# Shaping a minibinder for a Bacillales minor capsid protein

The target is a minor capsid protein from Bacillales, or possibly one domain of it. Its site combines hydrophobic and charged side chains on several strands with nearby loops and a helical segment near the N-terminus.

Target sequence: MRIGPLPKRWLIHSIEYYEYLGEDDWSNPIYDDPIVIKNVRFDNSTVFSRDTTQTKVLADAVIFVDVTHSDPVLDFKERSKIQFNGRDMILQKVIPCFYPHKNEVRHYELEVI

Starting binder, 63 residues: QNERRERYEIYAADLDDPNGEDAEFVDLFMATPSEATPEYLRNKIARYQKQYPDKRIIIVTER

This is the structural model for those sequences.
Amino acid sequence: MRIGPLPKRWLIHSIEYYEYLGEDDWSNPIYDDPIVIKNVRFDNSTVFSRDTTQTKVLADAVIFVDVTHSDPVLDFKERSKIQFNGRDMILQKVIPCFYPHKNEVRHYELEVI
Amino acid sequence: QNERRERYEIYAADLDDPNGEDAEFVDLFMATPSEATPEYLRNKIARYQKQYPDKRIIIVTER
């Protein structure tokens, strides 16, 4: 079975990405101007982490960014802000997902909270 | 032990394509290993099988 890119017909959303630039003197985050990223998929999925005695929420949603079809594909940074449908979220983790049989990133999963 | 949601990709293949070489991507869902019981997966397959009654539904997990 051949695994191709995530199809554009499934990547029906757009997001605004605000790159984290650091913090000011009061520890408030500073963000760059937004970049609109087209052809992504926003999925309302809760990501959990379990330790010995409790479950912790790591993310409220996952955003799929396809290297072939999403535009643009950036060097995504943790702590950056992402806006979707008026909802502001913070990028917690960037997970590169490779093609099964070659050393190329197929898509990224952006975990946001 | 960390139980993260895993990606499950759903493909539809023609019945005369037994290896799914020309299978078409249909959808994707996230589930933890605990959520992805045999019953849960059967129910997912059944829902997509209704949309593609003449095809074979294949679920692929990628990590």

All structures and outcomes here are computed predictions, with no binding measured. Each candidate changes the parent sequence, meaning the best binder so far.

## The binder's first and second strands

What happens when Arg7 and Tyr11, on the first strand, both change to Phe?

The candidate ranks far lower, and has no reliable placement on the target. In the parent, Arg7 forms a salt bridge with the target's Glu109, while Tyr11 lies against its Met1 and Ile3. Losing either the charge or the tyrosine hydroxyl could be responsible.

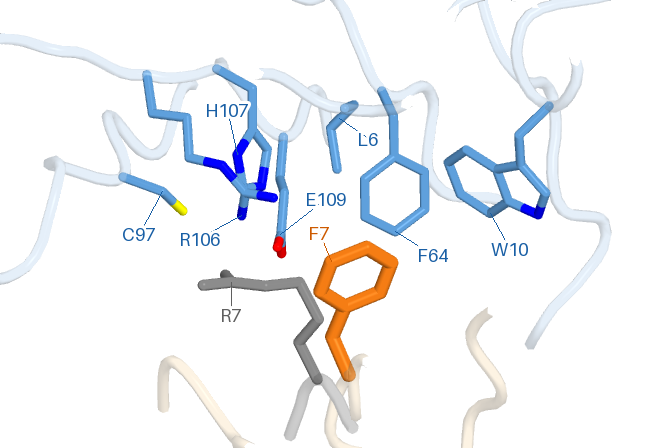
Arg7 to Phe, with the old side chain gray, the new one orange, and target residues including Arg106, His107 and Glu109 blue. Here and below, any dashes link polar atoms that lie close in one sampled model; the text goes by what most predictions agree on, which may be fewer bonds.

How does Leu28 to Ser, on the second strand, fare?

Predicted affinity falls sharply. Leu28 rests against the target's Trp10 and Phe64, and a small polar serine probably cannot cover those rings, though its own position is uncertain.

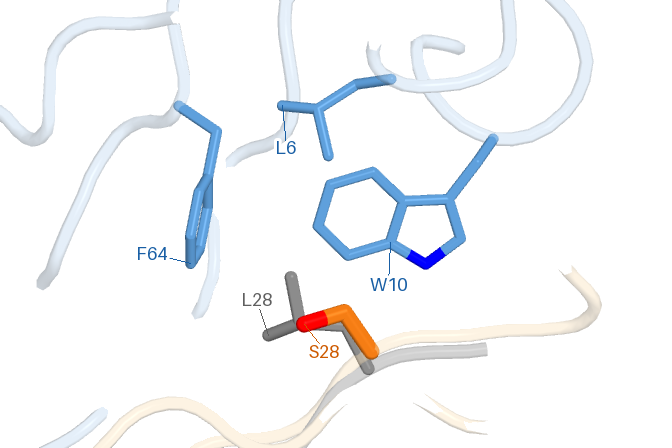
Leu28 to Ser beside target residues Leu6, Trp10 and Phe64.

And Met30 to Leu, further along that strand?

The modelled interface improves, and Leu30 joins the parent sequence. Methionine touches the target's Phe64, whereas leucine also reaches its Val62. The branched, less flexible side chain may fit this hydrophobic patch more snugly.

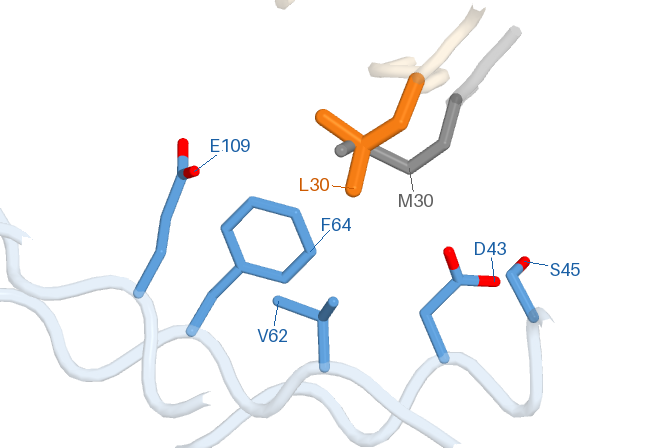
Met30 to Leu near the target's Val62 and Phe64.

## Polar contacts and the periphery

What does Gly20 to Ala do in a binder loop?

The ranking holds about level, so Gly20 stays. Alanine's methyl group turns a glancing contact with the target's Met1 into closer packing, apparently too little to matter.

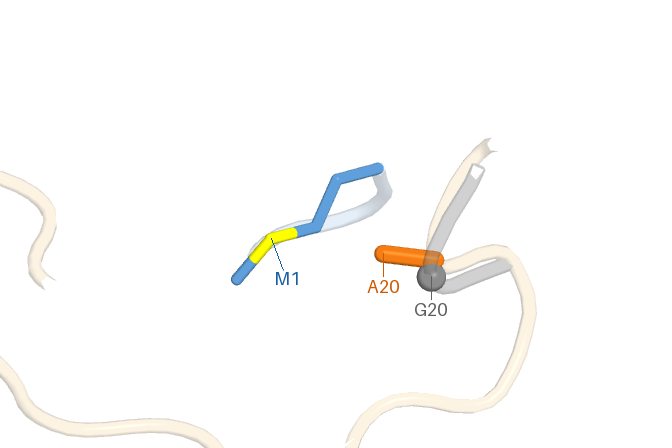
Gly20 to Ala beside the target's Met1.

What about Glu9 to Gln on the first strand, with Asp27 to Ala on the second?

This pair ranks far lower, without a dependable bound arrangement. Glutamine lacks the charge for Glu9's salt bridge to the target's Arg106, and alanine cannot reproduce Asp27's hydrogen bond to the target's Trp10. Either loss may count.

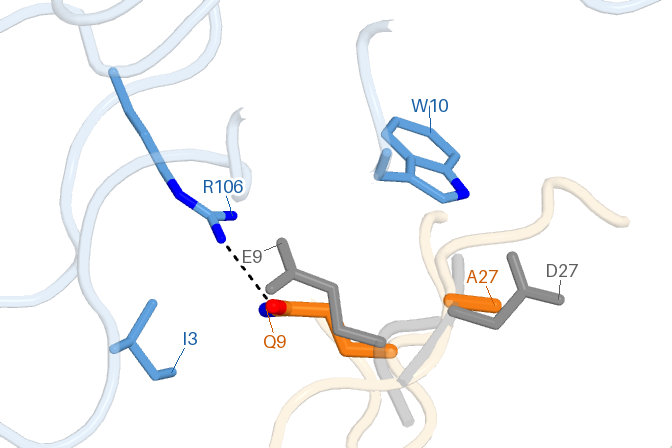
Glu9 to Gln and Asp27 to Ala, with target residues Ile3, Trp10 and Arg106.

How do the loop changes Ser34 to Thr and Arg63 to Lys compare with the parent?

Predicted affinity hardly moves, and neither is kept. Position 34 has no lasting hold on the target with either residue, and lysine gives up only Arg63's faint contact with the target's Ile95.

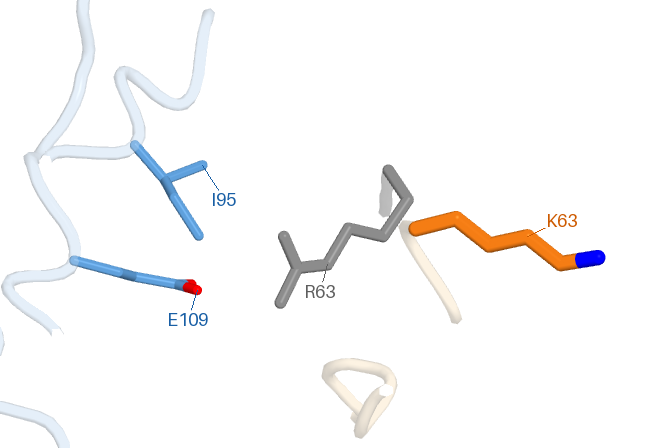
Arg63 to Lys near target residues Ile95 and Glu109.

What follows from Tyr40 to Met, in the binder's helix?

The candidate ranks about the same and is set aside. Neither side chain consistently meets the target, which probably explains the indifference.

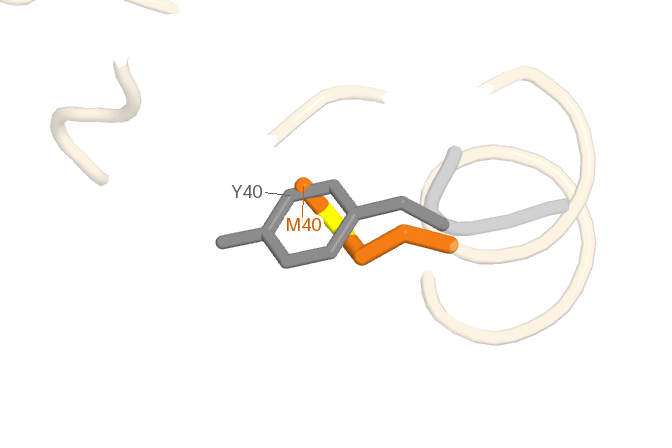
Tyr40 to Met, with no target residue close enough to draw.

## The target's hydrophobic patches

What if Leu28 changes to Ala, and Glu62, in the binder's tail, to Tyr?

The modelled interface deteriorates badly. Ala28 still touches the target's Trp10 but loses its Phe64, while Tyr62 gains packing against the target's Ile3 and Pro100. Shortening Leu28 is a plausible cause, given the serine result, but tyrosine may contribute.

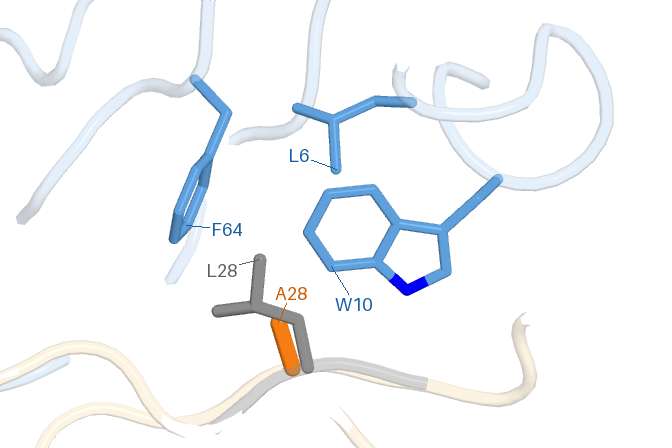
Leu28 to Ala with the target's Leu6, Trp10 and Phe64.

How does Gly20 to Leu fare alongside Leu28 to Trp?

Predicted affinity falls steeply, and no convincing complex emerges. Both changes add bulk, so tryptophan may crowd the target's Trp10 and Phe64, or leucine may strain the loop near the target's Met1.

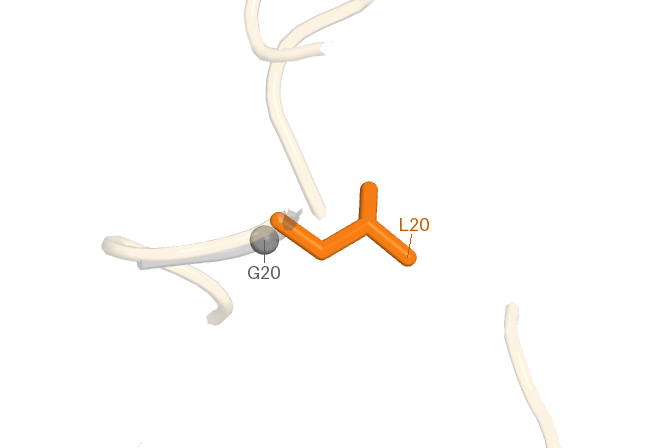
Gly20 to Leu, laid onto the earlier design's pose, with no target residue close enough to draw.

What comes of Tyr11 to Ile with the loop change Asn19 to Ser?

The candidate ranks far lower and cannot be placed with confidence. Asn19 only grazes the target's Met1, whereas Tyr11 covers that residue and the target's Ile3. The missing ring is therefore the likelier cause, although it is not tested alone.

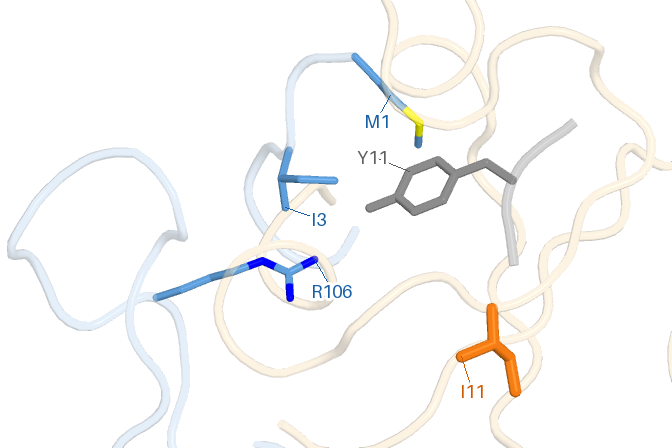
Tyr11 to Ile, laid onto the earlier design's pose, near target residues Met1, Ile3 and Arg106.

And Leu30 to Phe together with Glu62 to Ile?

The modelled interface deteriorates greatly. Phe30 still meets the target's Val62 and Phe64, and Ile62 gains packing against its Ile3 and Pro100, so the contacts do not explain the drop.

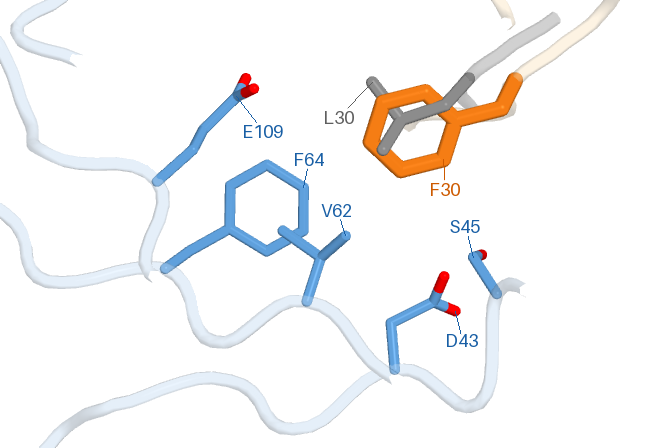
Leu30 to Phe beside the target's Val62 and Phe64.

What happens with Phe25 to Val, on the second strand, plus Glu62 to Trp?

There is a large fall in predicted affinity, and the binder's placement becomes uncertain. Phe25 nestles against the target's Leu6, Pro7 and Trp10, with a backbone hydrogen bond to its Arg9. Valine could keep a backbone bond but probably underfills that space, and the bulky Trp62 may also interfere.

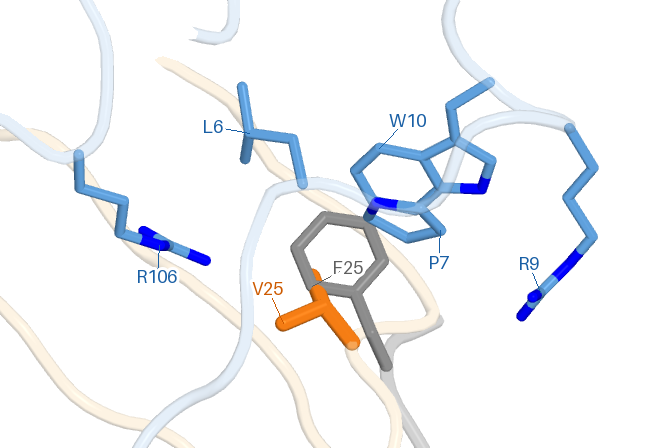
Phe25 to Val among target residues Leu6, Pro7, Arg9 and Trp10.

How does Val60 to Phe, on the third strand, rank?

It comes out about level, and Val60 remains. The ring keeps valine's contact with the target's Met1 and extends to its Ile3 and Pro100, showing that wider contact need not improve a design.

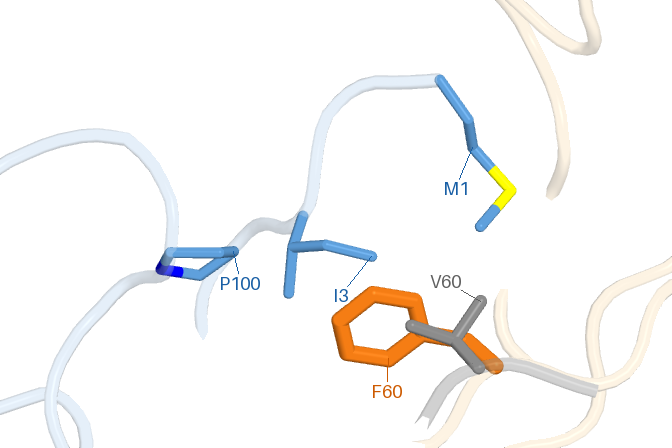
Val60 to Phe with the target's Met1, Ile3 and Pro100.

What does Glu62 to Leu do alone?

Predicted affinity is essentially unchanged, so the parent stands. Glutamate only skims the target's Pro100, while leucine settles against it and the target's Ile3. This tolerance hints that the partner changes hurt the earlier candidates altered at position 62, though those carry different residues here.

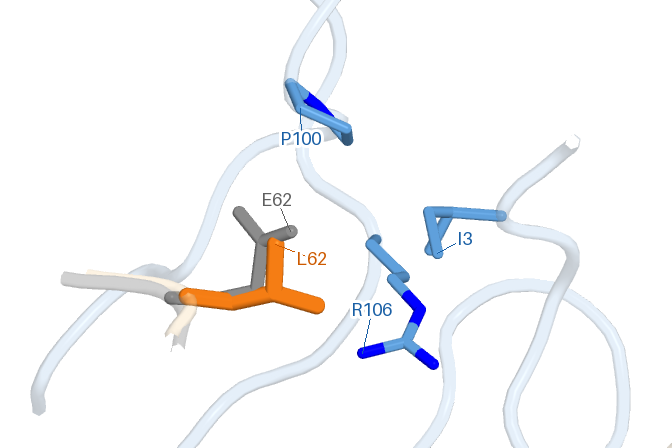
Glu62 to Leu near target residues Ile3, Pro100 and Arg106.

What if Tyr11 to Leu accompanies Leu30 to Phe?

The pair ranks far lower, with no trustworthy docking. Leucine may cover the target's Met1 and Ile3 less well than tyrosine, and phenylalanine may be too large beside its Val62 and Phe64. These possibilities cannot be separated.

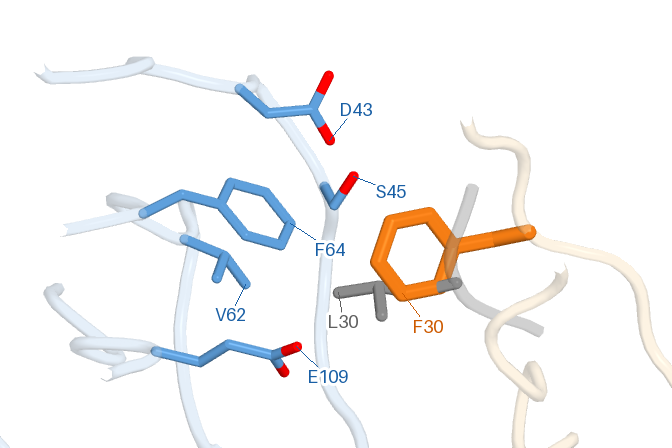
Leu30 to Phe near the target's Asp43, Val62 and Phe64.

How about Leu28 to Trp with Ser34 to Glu?

Predicted affinity falls heavily, and the complex is poorly defined. Ser34 makes no persistent target contact, so suspicion rests on replacing Leu28 against the target's Trp10 and Phe64. Both candidates carrying Trp28 fare poorly, though each has another change.

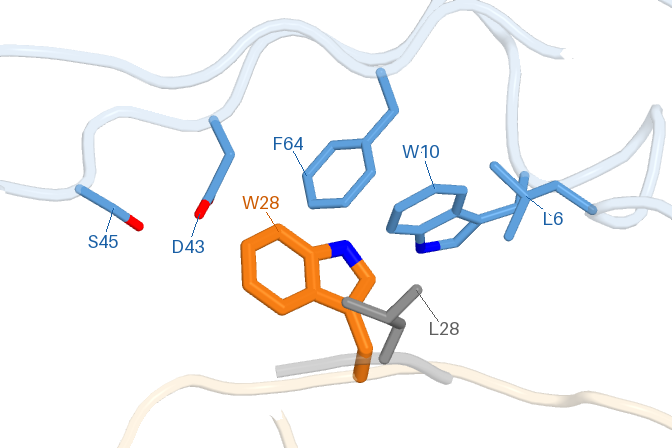
Leu28 to Trp beside target residues Leu6, Trp10 and Phe64.

## The rim of the interface

What results from Glu24 to Asp, on the second strand, with Arg63 to Tyr?

The ranking barely shifts, and neither change is retained. The shorter Asp24 loses the salt bridge to the target's Arg9, and Tyr63 loses a light touch on its Ile95. That salt bridge thus appears dispensable.

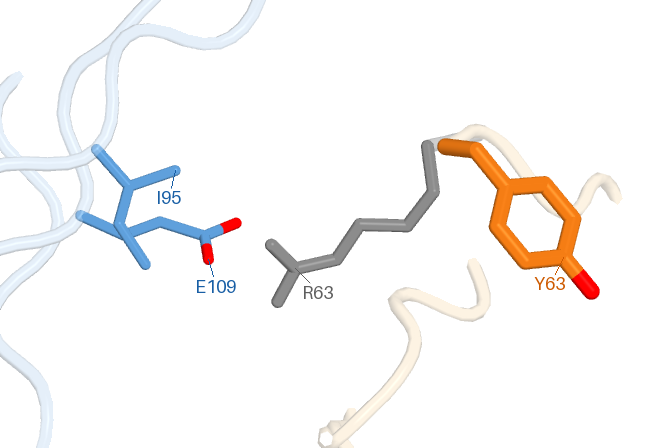
Arg63 to Tyr near the target's Ile95 and Glu109.

What happens when Arg5 to Pro, in the N-terminal loop, joins Gly20 to Ala?

The candidate ranks higher, and both changes are carried forward. Arg5 lies against the target's Ser45 and hydrogen-bonds to the backbone of its Thr46, whereas Pro5 rests on its Val47. Ala20 again meets the target's Met1. Since Ala20 alone makes little difference, proline probably drives the gain, perhaps by stiffening the loop beside a hydrophobic partner, although the two may cooperate.

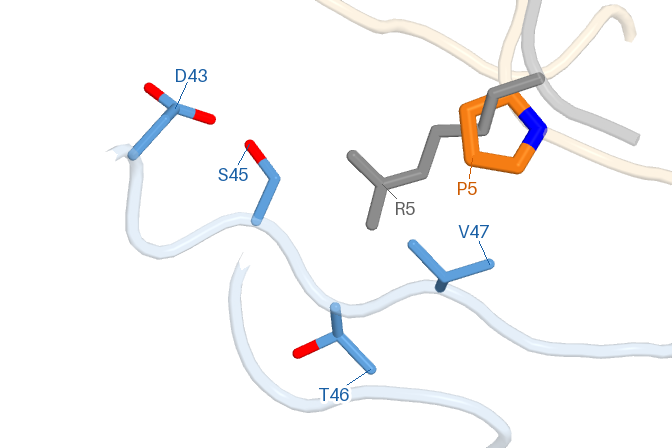
Arg5 to Pro alongside target residues Ser45, Thr46 and Val47.

## The whole interface

The best design combines Arg5 to Pro, Gly20 to Ala and Met30 to Leu. It ranks higher than the start, and its interface is predicted with moderate confidence.

Final sequence: QNERPERYEIYAADLDDPNAEDAEFVDLFLATPSEATPEYLRNKIARYQKQYPDKRIIIVTER

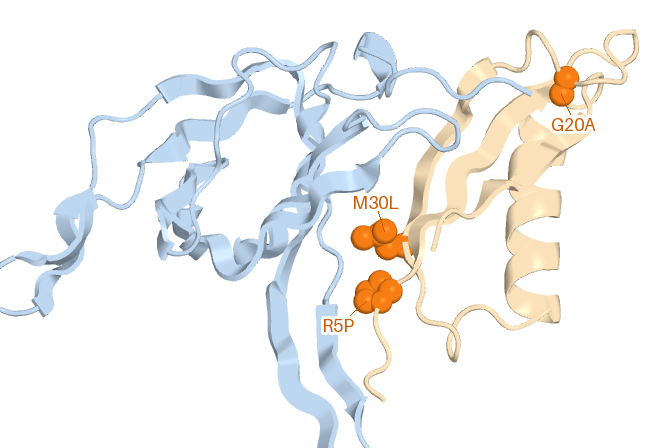
The final complex, with the target pale blue, the binder pale orange, and the changed side chains Pro5, Ala20 and Leu30 as orange spheres.

The predictions favor closely fitted hydrophobic side chains on the binder's second strand. The clearest evidence supports Leu28 against the target's Trp10 and Phe64, and Leu30 against its Val62 and Phe64. Paired changes also point to Pro5 beside the target's Val47, and to aromatic Tyr11 and Phe25 against its N-terminal region.

Among polar contacts, again judging from paired changes, they favor keeping positive Arg7 opposite the target's Glu109, negative Glu9 opposite its Arg106, and Asp27 as a hydrogen-bond partner for its Trp10.

Extra hydrophobic packing at binder positions 60 and 62 brings no predicted gain. The predictions argue against small, polar serine at position 28 and, less directly, against alanine or tryptophan there, phenylalanine at 30, and replacing Tyr11 or Phe25.